Target, a cytochrome b5 heme-binding domain-containing protein from CS clade: MRDFTAGELARHDGSDKSLPLYLSIKGVVYDITKGKDYYGPDGVYPFAGKEVARAFALFSTEETDCNDNLEGLSYTELENLRDWTARFNSKYPIIGRLVATKQS
Starting binder, a nanobody of 116 residues: QVQLVESGGGLVQPGGRLRLSCAASGFPFSSFIMQWYRQSPGTERELVAAISPGGGTTDYGDSVKGRFTISRDNAKTTVYLEMNSLKPEDTATYYCSAKWLDLDYWGRGTQVTVSS

Residues are numbered sequentially along each chain, so the binder's numbers are not those of a standard antibody scheme.

The site on the target is strongly aromatic. Helices supply Y38, Y39, A55, F56, L58, W84, R87 and K91; loops supply Y45, F47, F59, S60 and T61. R87 and K91 add positive charge at one side of this greasy surface.

The starting binder meets it with two loops. In CDR1, P28, S31 and F32 gather around the target's F59, and the side chain of S31 hydrogen-bonds to F59's backbone. In CDR3, W100 and L101 cover most of the aromatic patch, D102 forms a salt bridge with the target's K91, and L103 touches F59 and W84.

Everything here is computed: the complexes are modelled, and the effects on binding are predictions scored from those models, not laboratory measurements.

Each variant edits the best design so far, called the parent sequence.

## Variant 1: positions 32 and 102

The edits are F to L at position 32 and D to Y at position 102. Together they are predicted to be strongly deleterious, so the parent sequence stays. In the parent, F32 of CDR1 lies against the target's F59, while D102 of CDR3 touches Y38 and pairs with K91. The model finds no reliable placement for either new side chain. Tyrosine cannot replace the aspartate's negative charge, which may matter here, but the two edits cannot be separated.

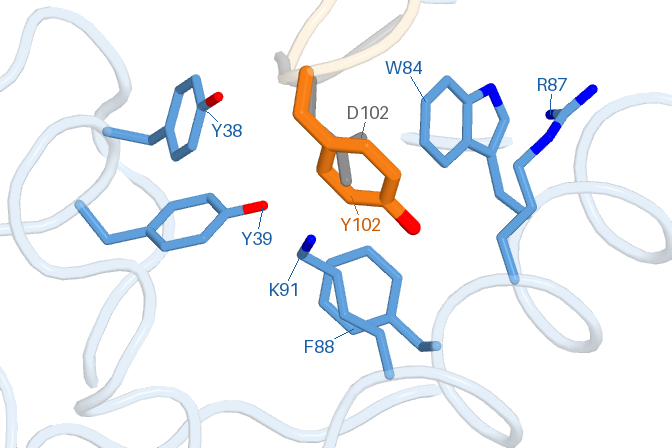
D to Y at position 102, with the old side chain in gray, the new one in orange and target residues including Y38, R87 and K91 in blue. The close-ups each come from a single predicted structure, whose polar contacts are dashed; the text counts only contacts that most of the models share.

## Variant 2: position 100

The edit is W to E at position 100, in CDR3. By the model, this variant is far less likely to bind, and the parent sequence is kept. W100 spreads over the target's F47, F56, F59, S60, T61 and W84; with glutamate, the predicted interface loses its definition. A likely reason is that a small charged chain is a poor substitute for a broad aromatic one on a greasy surface.

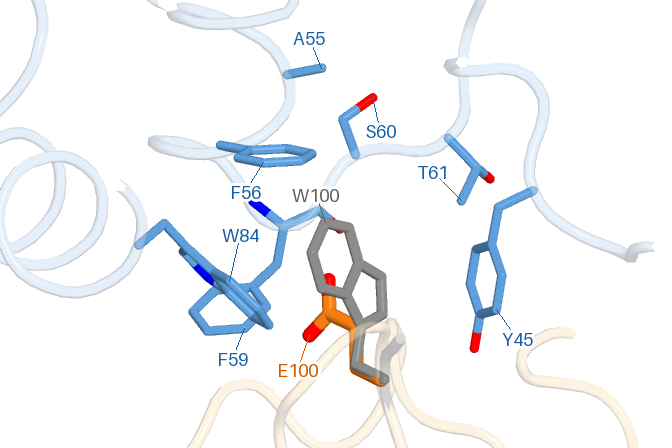
W to E at position 100, laid onto the earlier design's pose, near target residues F56, F59 and W84.

## Variant 3: positions 32 and 33

The edits are F to Y at position 32 and I to D at position 33, neighbors in CDR1. The pair is predicted to destabilize the complex strongly, and neither is carried forward. F32 rests on the target's F59, whereas I33 only grazes Y45. Neither replacement is placed with confidence. Aspartate brings charge to a mostly greasy region, a plausible problem, though the share owed to each edit is unknown.

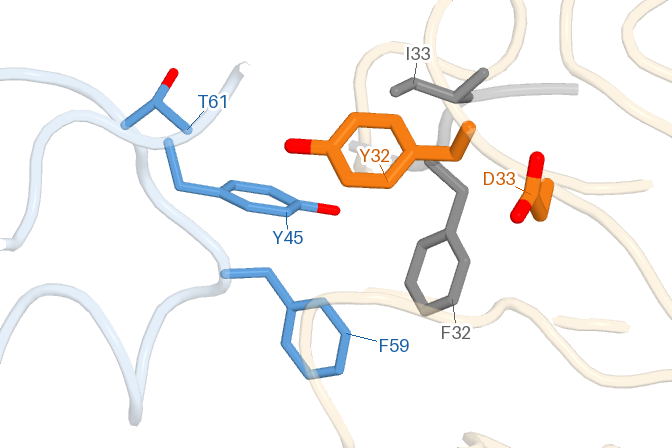
F to Y at position 32 and I to D at position 33, with target residues Y45, F59 and T61.

## Variant 4: positions 100 and 101

The edits are W to V at position 100 and L to M at position 101. This variant is predicted to be strongly deleterious, leaving the parent sequence unchanged. Both positions are central in CDR3: W100 covers the aromatic patch, and L101 reaches the target's Y39, Y45, F47, F56 and W84 while its backbone hydrogen-bonds to Y45. The model cannot settle either new residue. Valine is much smaller than tryptophan, which may leave surface uncovered; methionine's part remains unclear.

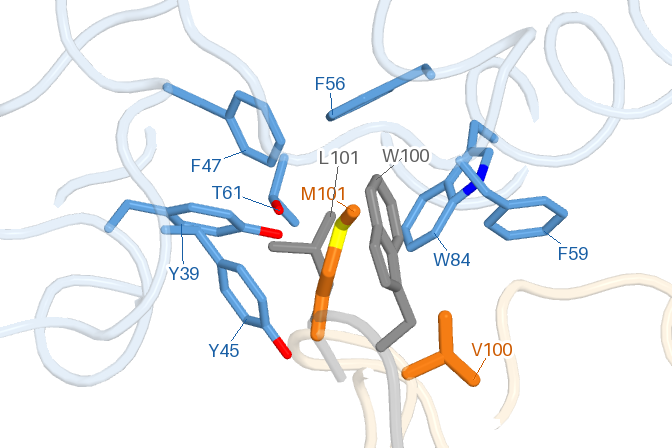
W to V at position 100 and L to M at position 101, near target residues Y45, F47, F56 and W84.

## Variant 5: position 102

Here D becomes M at position 102. Binding is far less likely, by the model, and the aspartate remains. This single edit removes the salt bridge to the target's K91, and the modelled contact with Y38 is no longer dependable either. Methionine has a long, greasy side chain but no charge, so the loss of charge pairing is the simplest inference.

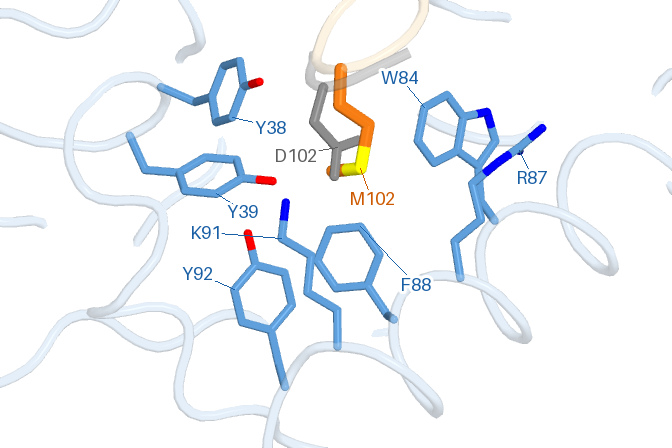
D to M at position 102, with target residues including Y38, R87 and K91.

## Variant 6: position 32

The edit is F to M at position 32, this time alone. It is predicted to be deleterious, though less severely than the variants above, and the parent sequence stands. In CDR1, F32 has one steady partner, the target's F59, and methionine's place beside it is uncertain. Methionine is greasy but has no ring, so the loss of an aromatic partner for F59 may explain the drop.

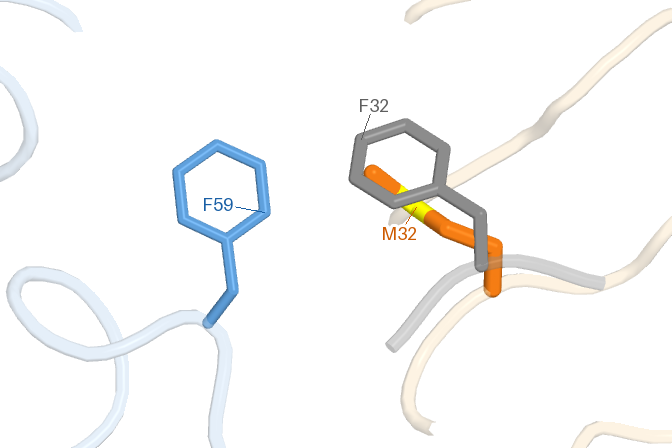
F to M at position 32, beside target residue F59.

## Variant 7: position 101

The edit is L to I at position 101. This variant is more likely to bind, by the model, and I101 joins the parent sequence. The new side chain keeps every contact of the old one, with the target's Y39, Y45, F47, F56 and W84, and adds Y38. The backbone hydrogen bond to Y45 also remains. Leucine and isoleucine are equally greasy and nearly equal in size, so the gain probably reflects the different branching.

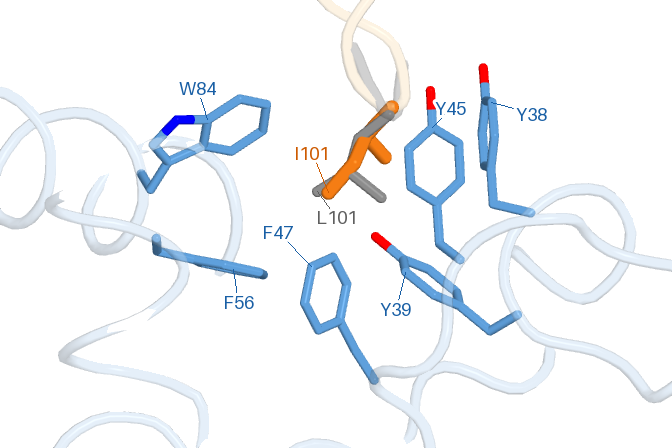
L to I at position 101, among target residues Y38, Y39, Y45, F47, F56 and W84.

## Variant 8: position 102

The edit is D to R at position 102. It is predicted to destabilize the complex strongly, and D102 is retained. In the current parent, the aspartate touches the target's Y38 and forms salt bridges with both R87 and K91. Arginine reverses the charge, so repulsion from those two basic residues is a reasonable inference. The model offers no trustworthy position for it.

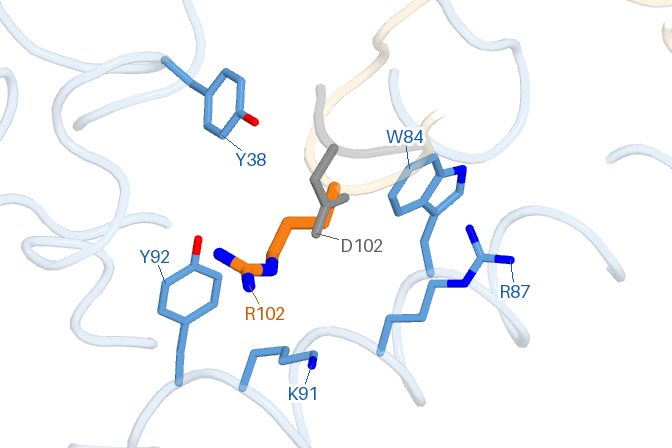
D to R at position 102, near target residues Y38, R87 and K91.

## Variant 9: positions 31 and 101

The edits are S to I at position 31 and I to Y at position 101. The combination is predicted to be strongly deleterious, and the parent sequence keeps S31 and I101. Isoleucine's side chain cannot make the hydrogen bond that S31 gives to the backbone of the target's F59. Tyrosine is much bulkier than the isoleucine it replaces among the target's aromatics. Either change could contribute; the model resolves neither contact.

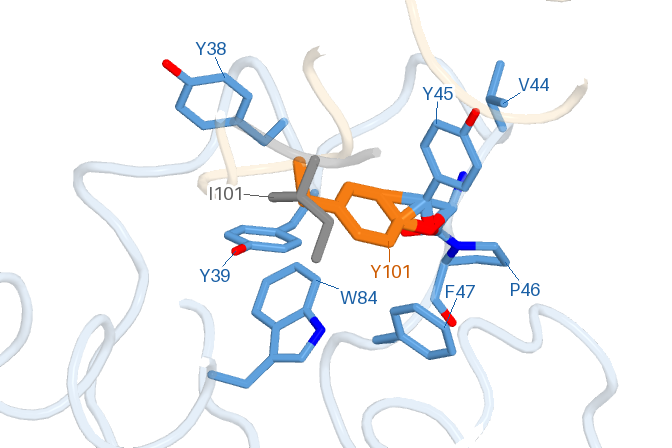
I to Y at position 101, with target residues including Y38, Y45, F47 and W84.

## Variant 10: positions 33 and 103

The edits are I to F at position 33 and L to F at position 103. By the model, this variant is less likely to bind, and neither edit is kept. Yet the contacts grow: F33 in CDR1 now rests firmly on the target's V44 and Y45, and F103 in CDR3 keeps F59 and W84 while adding R87. The contacts therefore do not explain the result. More touching is not always better binding.

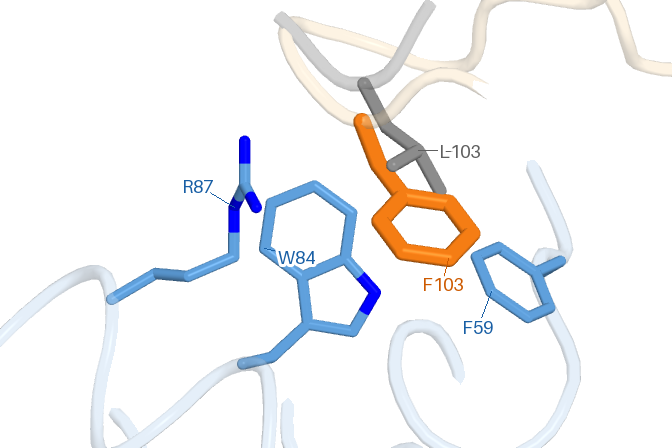
L to F at position 103, with target residues F59, W84 and R87.

## Variant 11: positions 31 and 57

The edits are S to N at position 31 and T to S at position 57. Together they are predicted to be beneficial, and both enter the parent sequence. N31 in CDR1 retains contact with the target's F59 and the side-chain hydrogen bond to its backbone. Position 57, in CDR2, has no steady target contact before or after. Nothing in these contacts accounts for the gain, and the credit cannot be divided.

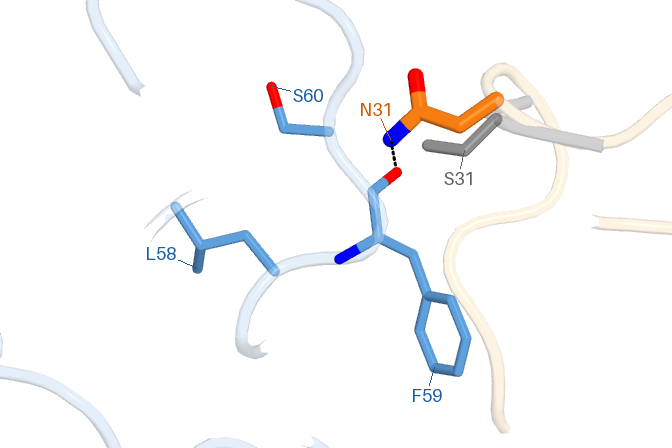
S to N at position 31, near target residues L58, F59 and S60.

## Variant 12: positions 99 and 101

The edits are K to Y at position 99 and I to L at position 101. This pair is predicted to be strongly deleterious, so K99 and I101 stay. Residue 99 only brushes the target's Y45 in either form. L101 loses F47 but keeps its other partners and its backbone hydrogen bond to Y45. Elsewhere, N31's side chain gains a hydrogen bond to L58's backbone. The lost contact seems small beside the size of the drop.

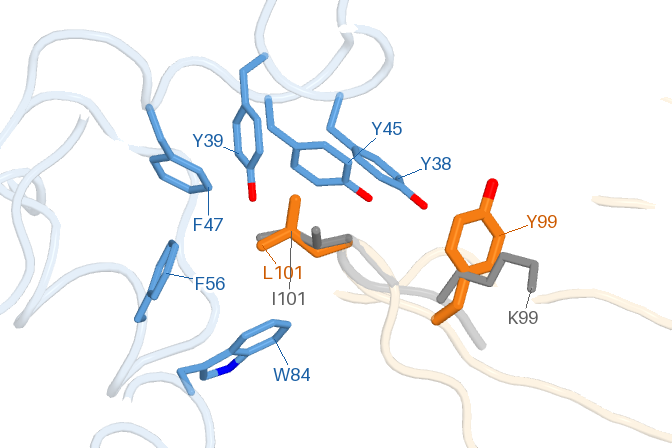
K to Y at position 99 and I to L at position 101, near target residues Y38, Y45, F47 and W84.

## Variant 13: position 102

The edit is D to G at position 102. The model makes binding far less likely, and the parent sequence is unchanged. Glycine has no side chain to touch the target's Y38 or pair with K91, and the interface is no longer confidently modelled. Losing the negative charge is again the simplest explanation.

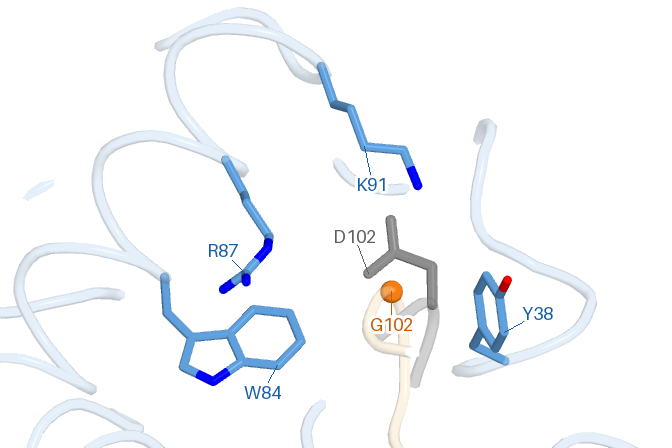
D to G at position 102, laid onto the earlier design's pose, near target residues Y38, W84, R87 and K91.

## Variant 14: positions 99 and 101

The edits are K to R at position 99 and I to L at position 101. The variant is predicted to destabilize the complex, though less than the pairing of Y99 with L101, and the parent sequence remains. R99 preserves the positive charge and the slight touch on the target's Y45. L101 loses Y38 but holds its other contacts. With leucine at 101 in both pairs, arginine fares better than tyrosine at 99, perhaps because it keeps the charge.

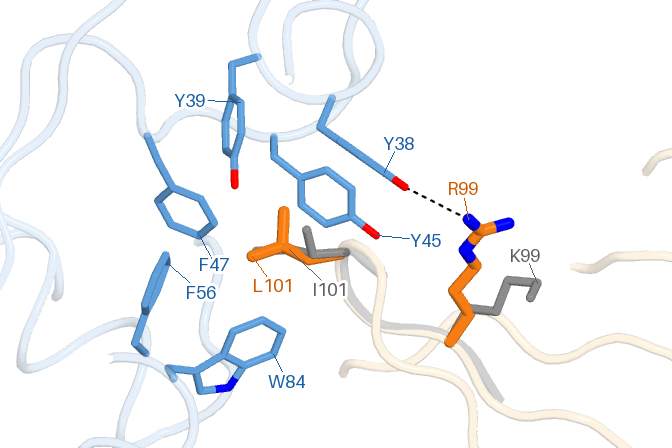
K to R at position 99 and I to L at position 101, near target residues Y38, Y45, F47 and W84.

## Variant 15: position 100

The edit is W to M at position 100. It is predicted to be strongly deleterious, and W100 stays. In this parent, the tryptophan covers the target's F47, F56, F59, S60 and W84, and its side chain hydrogen-bonds to F59's backbone. Methionine is greasy but lacks the broad aromatic surface, a likely reason that the model cannot place it securely.

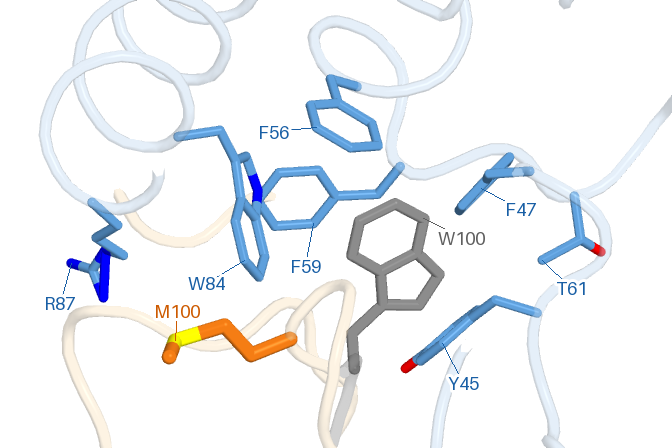
W to M at position 100, with target residues including F47, F56, F59 and W84.

## Variant 16: position 101

The edit is I to F at position 101. Binding is far less likely, by the model, so I101 remains. Phenylalanine loses the target's Y38, gains F88, and keeps Y39, Y45, F47, F56 and W84 as well as the backbone hydrogen bond to Y45. D102 even gains a hydrogen bond to Y92. The contact list does not explain the drop; the ring's extra bulk may fit poorly.

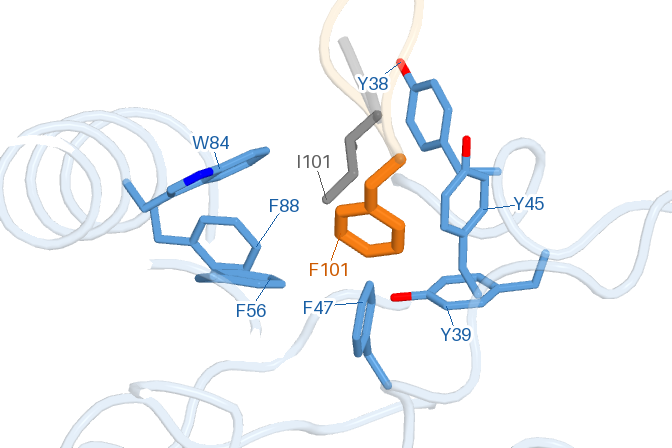
I to F at position 101, among target residues Y38, Y45, F47, W84 and F88.

## The design that stands

The best design carries L to I at position 101, S to N at position 31 and T to S at position 57. It is predicted to bind far better than the starting binder, through a confidently modelled interface.

Final binder: QVQLVESGGGLVQPGGRLRLSCAASGFPFSNFIMQWYRQSPGTERELVAAISPGGGSTDYGDSVKGRFTISRDNAKTTVYLEMNSLKPEDTATYYCSAKWIDLDYWGRGTQVTVSS

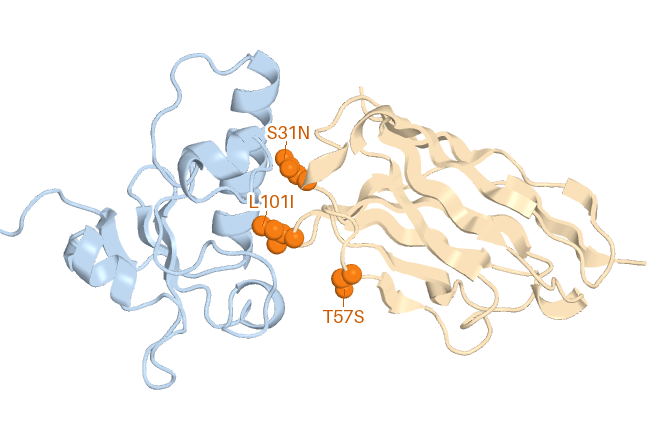
The whole final complex, with the target in pale blue, the binder in pale orange and the side chains that differ from the start as orange spheres.

## What this target wants from a binder

The predictions favor a greasy CDR3 center with a negative charge beside it. Position 100 calls for tryptophan: glutamate and methionine each fail alone, and valine fails alongside another edit. Position 101 favors isoleucine. It beats leucine in a direct swap, and phenylalanine does far worse despite similar contacts; methionine and tyrosine were tried only in pairs, both unfavorable.

Position 102 needs aspartate, facing the target's K91 and sometimes R87. Methionine, arginine and glycine are each strongly disfavored there, so avoid losing or reversing that charge.

In CDR1, position 32 favors phenylalanine against the target's F59. Methionine is worse alone, while leucine and tyrosine appear only in losing pairs. Position 31 suits a small polar side chain that can hydrogen-bond to F59's backbone; asparagine arrives with the edit at 57, so its own benefit is unproven.

Evidence is thinner elsewhere. Changes at 33 and 103 lose only in combinations, and a positive charge at 99 is merely suggested. Above all, do not judge an edit by its contact count: several losing variants keep or extend their contacts.